# Editing a minibinder against a hemerythrin-like domain-containing protein from Nocardioides

Target sequence: MTHSMAPLEGVPTVSTGEELSELLRTQHVELRKMLCRLPLLHHAAREDVFLVTRRLLAVHLQLESVLLLPRLGTMPEHFRFDREVEAAEAQGMESIDFDAAQARVGVAFLRHVGLEEALPLTGPLTERERDVVAEALRLWDGSGDVYLGGTWVEMVAAVTEQLADEG

Starting binder sequence: SLDERIIKLLESFAGNDASLVEIIGESDAKKESPEEVKRKAEELKKAIISGDYERALEIIKEHMPELYEFLADILKQ

Backbone model:
Amino acid sequence: MTHSMAPLEGVPTVSTGEELSELLRTQHVELRKMLCRLPLLHHAAREDVFLVTRRLLAVHLQLESVLLLPRLGTMPEHFRFDREVEAAEAQGMESIDFDAAQARVGVAFLRHVGLEEALPLTGPLTERERDVVAEALRLWDGSGDVYLGGTWVEMVAAVTEQLADEG
Amino acid sequence: SLDERIIKLLESFAGNDASLVEIIGESDAKKESPEEVKRKAEELKKAIISGDYERALEIIKEHMPELYEFLADILKQ
Repeated sequence: MTHSMAPLEGVPTVSTGEELSELLRTQHVELRKMLCRLPLLHHAAREDVFLVTRRLLAVHLQLESVLLLPRLGTMPEHFRFDREVEAAEAQGMESIDFDAAQARVGVAFLRHVGLEEALPLTGPLTERERDVVAEALRLWDGSGDVYLGGTWVEMVAAVTEQLADEG
Repeated sequence: SLDERIIKLLESFAGNDASLVEIIGESDAKKESPEEVKRKAEELKKAIISGDYERALEIIKEHMPELYEFLADILKQ
């Protein structure tokens, strides 16, 4: 079966912090699988999977930045991803430096997951928060023709704009 | 025998000393000196270069549990 890039089938409508936590855990599982798949791919197939992984990671991290930072006051290990993803995208897919850089993203991600999933997230979501989740899910599963940028920095900026309703 | 995919990834770390130091430092739960982190990185690099991959994985399992978990997840794919 060819893997879909990011369908989160079976995830209920997200209306509480507890349900948001469940969504984020599902995204963590999918991102972990993708990050672990990259080293297994032949170099010819790596670029497409890396670009999808980068997009999903950007959507995931920006969803957390918009919804979790106001509730929790902190975002575990988010600052590391700019450096590590930029380092990986600067490399060729055949480079030994890409392998090391990509693994650093994976390690940072696992540490992020461990710290974040330990944090309590409860209570109802506001209407605005539910709208942000809905938009993040559309970006996650690739619906529509939204251009999100060519570099990590551009992609993060575009995702942030989409989640903020062009603010 | 150890999986060729894991060997290739370990060899990429041995070719990038800065990444070994940073990964060890990020994964080390105890506050260890920069010199101790560098010594662990050198020991790991030597094990990889000499082809002693089982020793390399033991060092990783003992000192860098997040990296070990990442490598184990790769094998489960």

All structures and outcomes described here were predicted by computation, and none was measured in an assay.

## Mutant 1

With phenylalanine in place of the binder's Leu9 and asparagine in place of its Asp73, predicted binding was weaker than for the starting sequence, which remained the working design. Leu9 had rested against target Asp99, while Asp73 had formed a salt bridge with target Arg32. The mutant could not be placed reliably, so added bulk and lost charge were both possible causes.

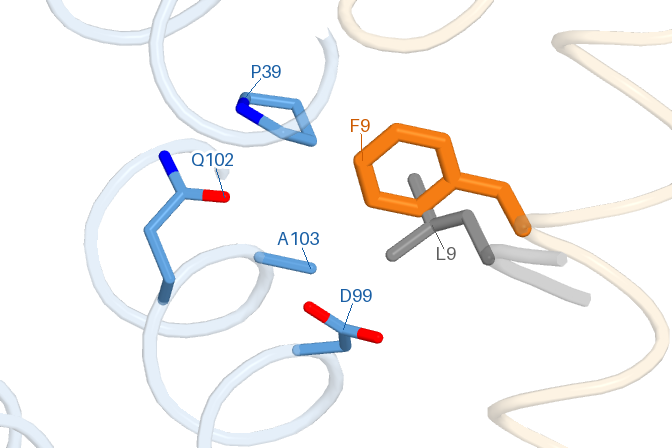
Phenylalanine in place of Leu9 near target Pro39 and Asp99, with the old side chain gray, the new one orange and target residues blue. Throughout, dashed lines are the polar contacts of just the one model drawn; the discussion ignores those that don't recur across predictions.

## Mutant 2

Modelling arginine in place of Glu22 and valine in place of Ile74 suggested better binding, and both edits were kept. In the binder's second helix, Glu22 had paired with target Arg104 but lay close to the like charge of target Glu84. Arg22 bridged to Glu84 instead, despite nearby target Arg83 and Arg104, and binder Ser19 gained a hydrogen bond to Arg104. Val74 preserved the packing on target Cys36, Pro39 and Leu40. The new pairing plausibly helped, although this mutant did not separate the edits.

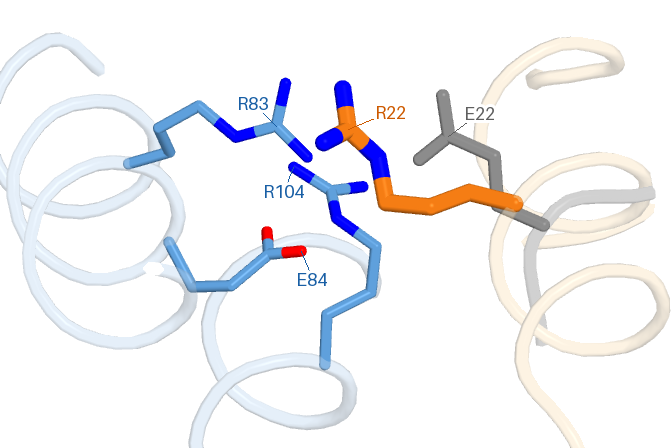
Arginine in place of Glu22, with target Arg83, Glu84 and Arg104.

## Mutant 3

Following leucine in place of Arg5 and alanine in place of Gln77, computed affinity turned out lower, and neither edit was retained. Arg5 had packed against target Leu40 and hydrogen-bonded to its backbone, which a leucine side chain cannot do. Gln77, at the binder's end, had touched target Cys36 and Leu40. No dependable complex emerged to show which change mattered.

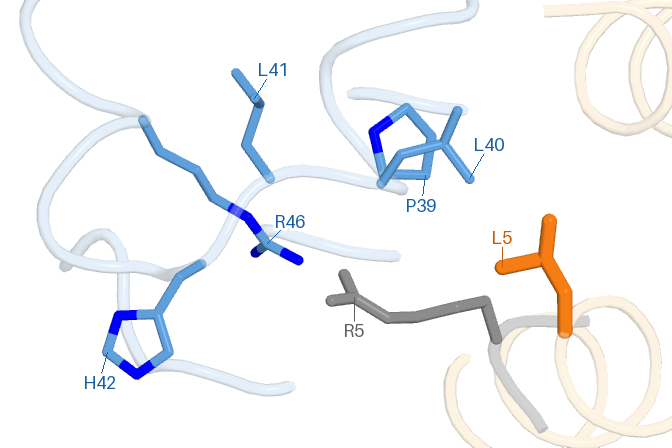
Leucine in place of Arg5, near target Pro39, Leu40 and Arg46.

## Mutant 4

Alanine in place of Ser12, together with histidine in place of Gly15, was predicted to be highly beneficial, and this mutant became the working design. Ala12 kept serine's contacts with target Ile96 and Asp99 and added Ala100. His15 reached target Ile96, where glycine had made no lasting contact. The pair probably covered this largely nonpolar patch better and may have steadied the binder's first helix, since both new residues suit helices better than their predecessors.

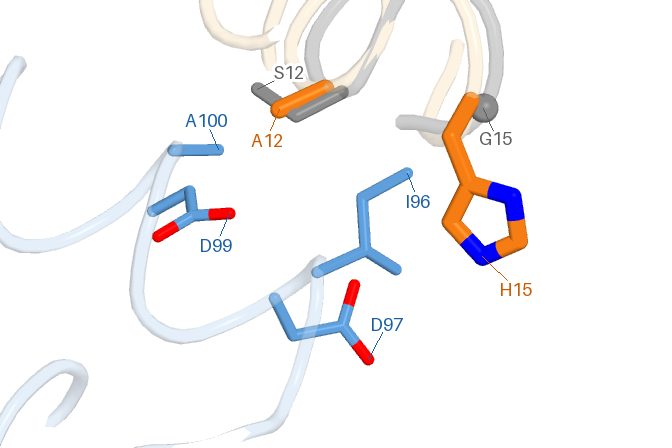
Alanine in place of Ser12 and histidine in place of Gly15, with target Ile96, Asp99 and Ala100.

## Mutant 5

When valine was introduced in place of Phe13 and tyrosine in place of Phe70, the modelled complex was about as tight, so the working design stood. Phe13 had lain against target Ala103 and Arg104, whereas valine only grazed Ala103. Tyr70 gave up packing on target Pro39, Val107 and Leu110 but hydrogen-bonded to target Gln102 and the Leu35 backbone. These gains and losses may have cancelled.

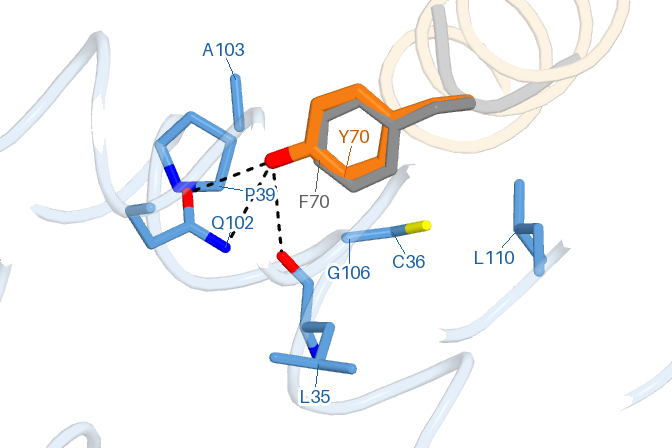
Tyrosine in place of Phe70, with target Leu35, Cys36, Gln102 and Ala103.

## Mutant 6

With phenylalanine in place of Arg5 and glutamine in place of Lys8, the predicted verdict was sharply worsened binding, and the mutant was dropped. Its position on the target was uncertain. Arg5 had touched target Leu40, while Lys8 had no regular partner. Suspicion again fell on losing Arg5, though each edit removed a positive charge.

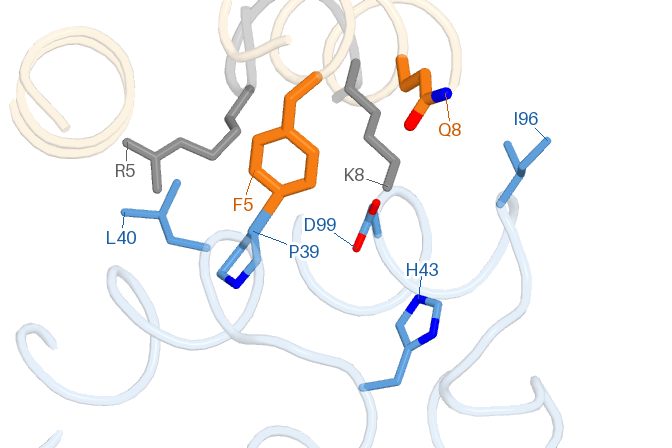
Phenylalanine in place of Arg5 and glutamine in place of Lys8, near target Leu40 and Asp99.

## Mutant 7

Valine in place of Asn16 gave weaker predicted binding than the working design and was not adopted. This loop position went from brushing target Asp97 to packing on target Ala100. Elsewhere, binder Phe13 lost target Arg104, and binder Ile23 traded target Val107 for Arg104. These mixed shifts did not clearly explain the decline.

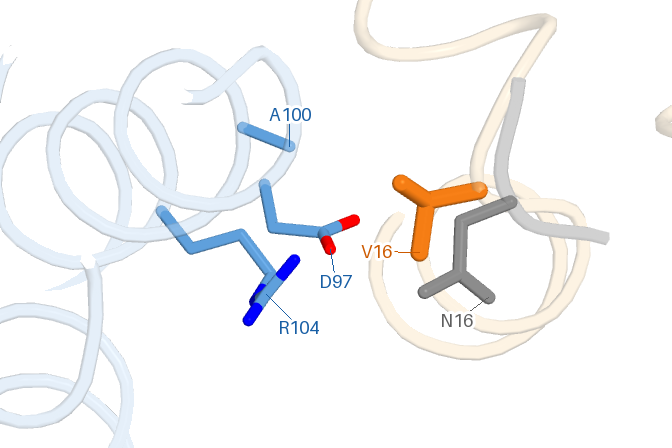
Valine in place of Asn16, with target Asp97, Ala100 and Arg104.

## Mutant 8

Modelling leucine in place of Phe13 suggested better binding, and the edit was carried forward. The ring had contacted target Ala103 and Arg104, whereas leucine settled on target Ala100. Binder Glu26 also gained a backbone hydrogen bond to target Arg111 and no longer crowded the like charge of target Glu84. The smaller, flexible side chain may have let the binder seat more comfortably.

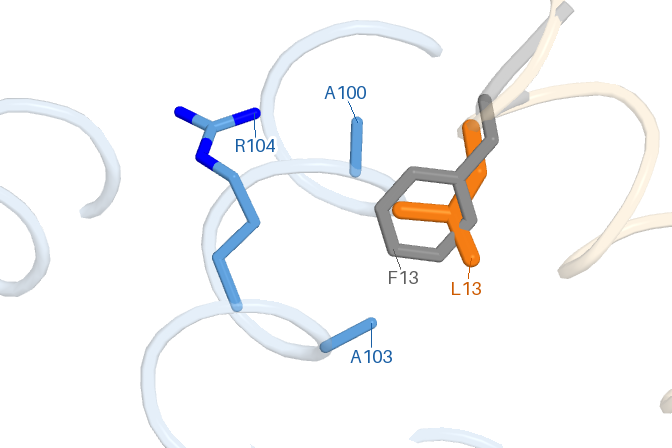
Leucine in place of Phe13, with target Ala100, Ala103 and Arg104.

## Mutant 9

After lysine in place of Arg5 and tyrosine in place of Asp73, expected affinity came out lower, and both edits were discarded. Lys5 still touched target Leu40. Tyr73 hydrogen-bonded to target Arg32 and added packing on it and on target Leu110, but the salt bridges to Arg32 from binder positions 69 and 73 both vanished. The ring's bulk, the lost charge pairs or the lysine could have been responsible.

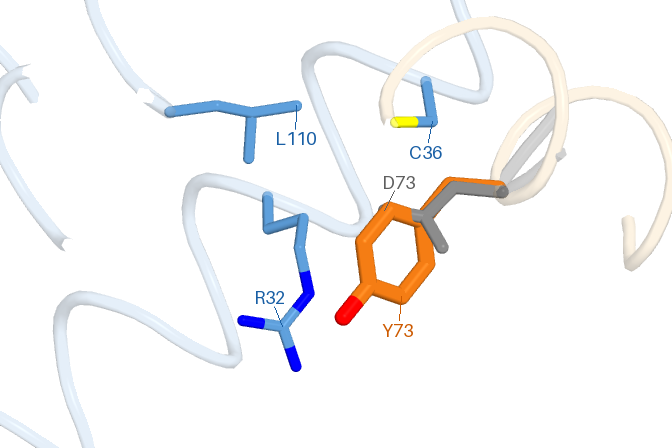
Tyrosine in place of Asp73, with target Arg32, Cys36 and Leu110.

## Mutant 10

Glutamate in place of Arg22, combined with isoleucine in place of Phe70, was computed to be severely detrimental, and the working design was unchanged. Glu22 bridged to target Arg80, Arg83 and Arg104, but faced the like charge of Glu84. Ile70 gained target Val107 while losing Leu35 and Ala103, and binder Val74 and Gln77 left target Cys36. Removing the ring may have loosened this hydrophobic cluster, compounding the charge reversal.

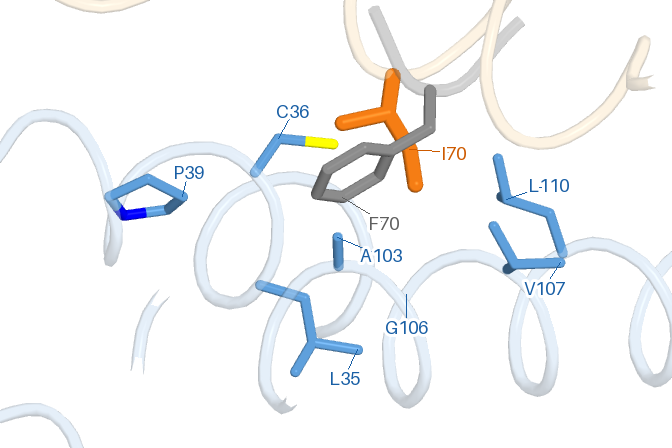
Isoleucine in place of Phe70, with target Leu35, Cys36, Ala103 and Val107.

## Mutant 11

When proline was put in place of Glu4 and phenylalanine in place of Glu26, the predicted complex was tighter, and both edits joined the working design. Position 4 had no persistent target contact either way. Phe26 surrendered salt bridges to target Arg80 and Arg83, kept the backbone hydrogen bond to Arg111, and spread across Arg80, Glu84, Arg104, Val107 and Ala108. Charged side chains have nonpolar stems, and covering these probably outweighed the lost ion pairs, although an indirect contribution from proline could not be excluded.

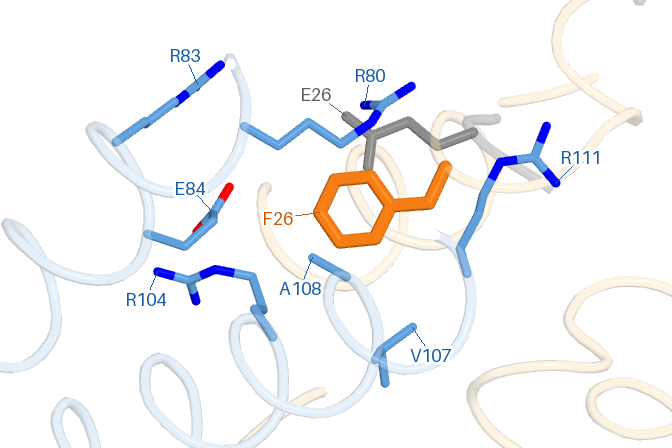
Phenylalanine in place of Glu26, with target Arg80, Glu84, Arg104, Val107 and Ala108.

## Mutant 12

For valine in place of Asn16 and leucine in place of Asp73, the computed verdict was steady binding, and neither was kept. Val16 touched target Ile96 and Ala100, where asparagine had now been free of stable contacts. Leu73 packed on target Arg32, Cys36 and Leu110, but both binder salt bridges to Arg32 disappeared. Packing seemed to compensate for charge pairing without surpassing it.

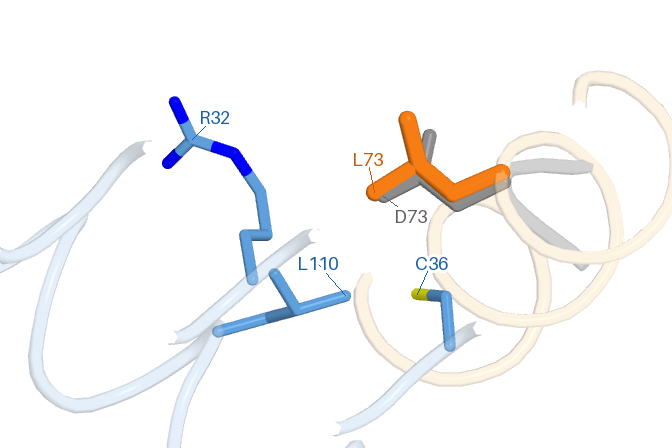
Leucine in place of Asp73, with target Arg32, Cys36 and Leu110.

## Mutant 13

Isoleucine in place of Leu9, with leucine in place of Asp73, was roughly equivalent to the working design in predicted binding and was set aside. Ile9 met target Pro39 just as leucine had, and Leu73 again exchanged the salt bridges to target Arg32 for packing.

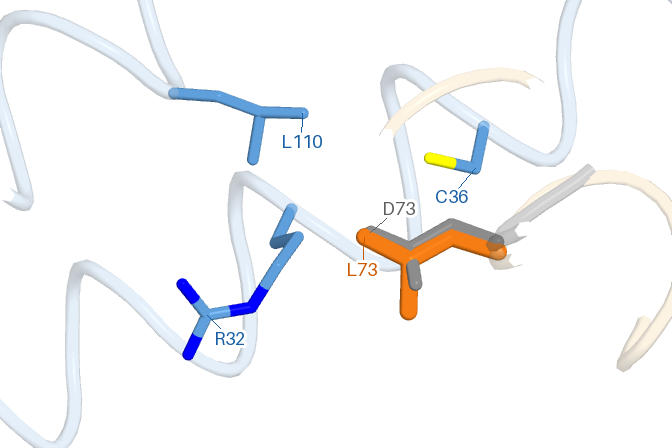
Leucine in place of Asp73, beside target Arg32, Cys36 and Leu110.

## Mutant 14

Modelling valine in place of Asn16 on its own suggested essentially unchanged binding, so asparagine stayed. Valine gained contacts with target Ile96, Asp97 and Ala100, to no evident benefit. The same edit had lowered predicted binding in mutant 7, so its effect apparently depended on the surrounding sequence.

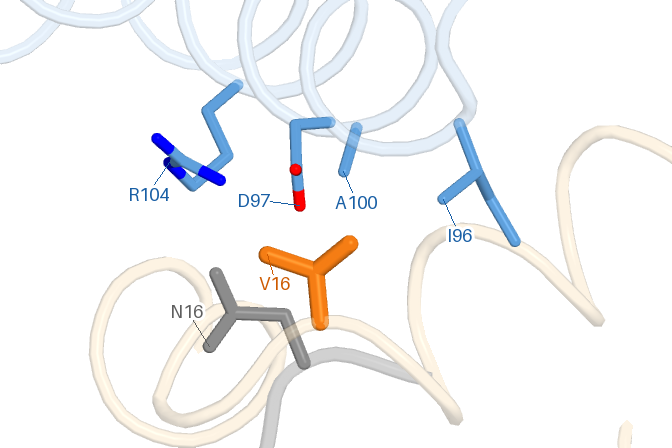
Valine in place of Asn16, with target Ile96, Asp97 and Ala100.

## Mutant 15

Following lysine in place of Glu11 and leucine in place of Asp73, predicted affinity was about unchanged, and neither edit was adopted. Position 11 only skimmed target Ile96 with either charge, and Leu73 repeated its trade at target Arg32. Because leucine tolerated losing those salt bridges, their loss alone was unlikely to explain mutant 9.

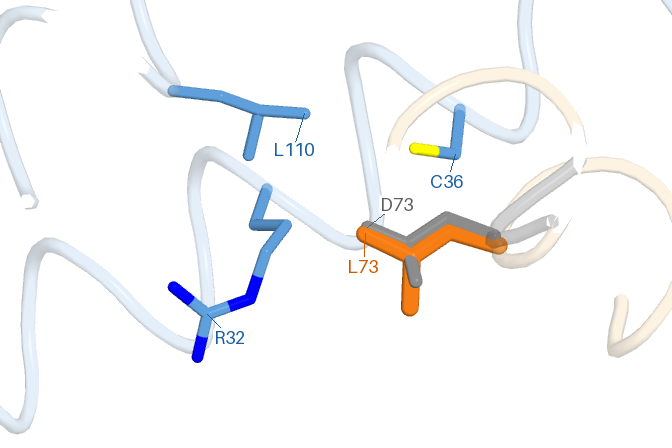
Leucine in place of Asp73, shown against target Arg32, Cys36 and Leu110.

## Mutant 16

Glutamate in place of Arg22, this time alone, was predicted to be detrimental, so arginine remained. Glu22 paired with target Arg83, but the bridge to target Glu84 became a like-charge encounter, and binder Phe26 lost its packing on Glu84 and Arg104. Despite the surrounding target arginines, this position appeared to be governed by Glu84, consistent with mutants 2 and 10.

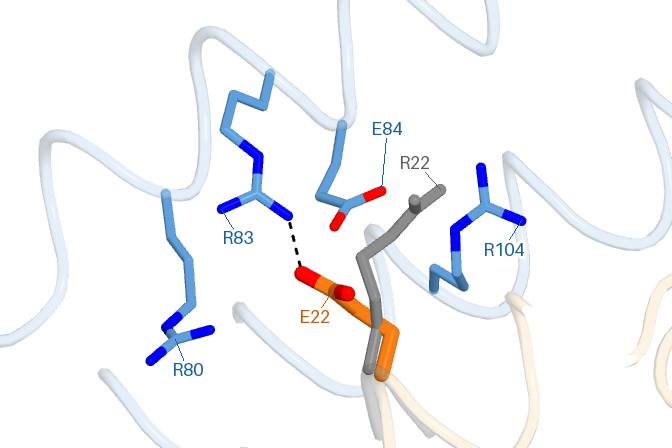
Glutamate in place of Arg22, with target Arg83, Glu84 and Arg104.

## Mutant 17

When glycine went in place of Leu9 and glutamate in place of Leu67, the modelled complex was much weaker, and the mutant was rejected. The leucines had covered target Pro39 and Val107, respectively, and no trustworthy arrangement was found without them. Glycine removes a side chain and can destabilize a helix, while glutamate brings charge to a nonpolar surface, so either could have done the damage.

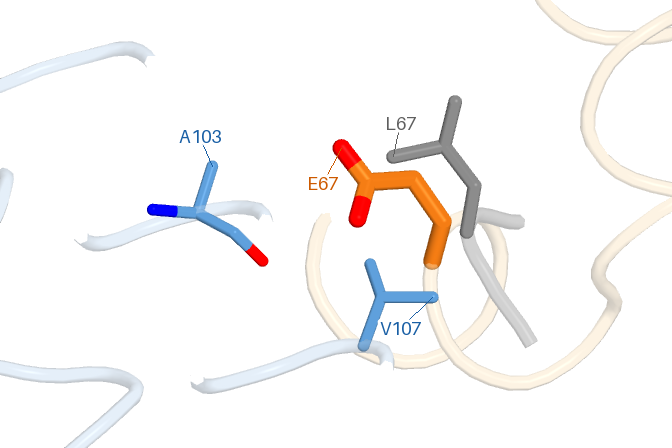
Glutamate in place of Leu67, laid onto the working design's pose beside target Ala103 and Val107.

## The best design and what the target favored

Mutant 11 was the best overall, with a confidently modelled interface and far better predicted binding than the start. It carried Pro4, Ala12, Leu13, His15, Arg22, Phe26 and Val74.

Final binder sequence: SLDPRIIKLLEALAHNDASLVRIIGFSDAKKESPEEVKRKAEELKKAIISGDYERALEIIKEHMPELYEFLADVLKQ

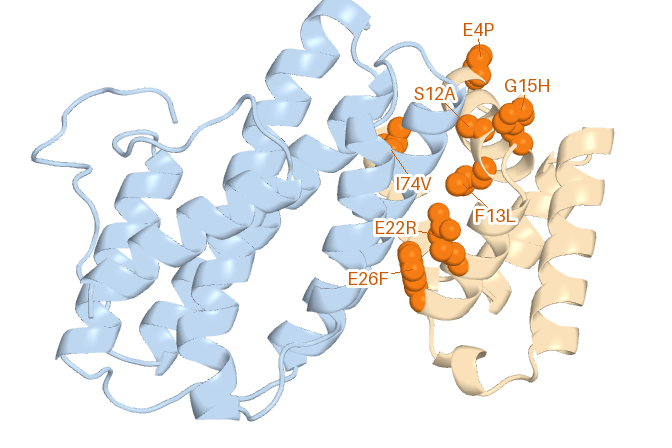
The final complex, with the target pale blue, the binder pale orange and side chains that differ from the start as orange spheres.

The predictions favored broad nonpolar coverage of the target's helices. In the binder's first helix, this meant leucine or isoleucine at position 9 against target Pro39, and Ala12, Leu13 and His15 over target Ile96 and Ala100. In the second, they favored a ring at 26 reaching target Val107 and Ala108, beside arginine at 22 paired with target Glu84. In the last helix, Leu67, an aromatic residue at 70 and Val74 covered the surface from target Cys36 to Val107. Acidic binder residues at 66, 69 and 73 met target Arg111 and Arg32, although leucine served about equally at 73.

The predictions argued against glutamate at binder position 22 and found no advantage in valine at 16. On the evidence of paired edits only, they also discouraged replacing Arg5, putting glycine or phenylalanine at 9, charging position 67, or removing the ring at 70.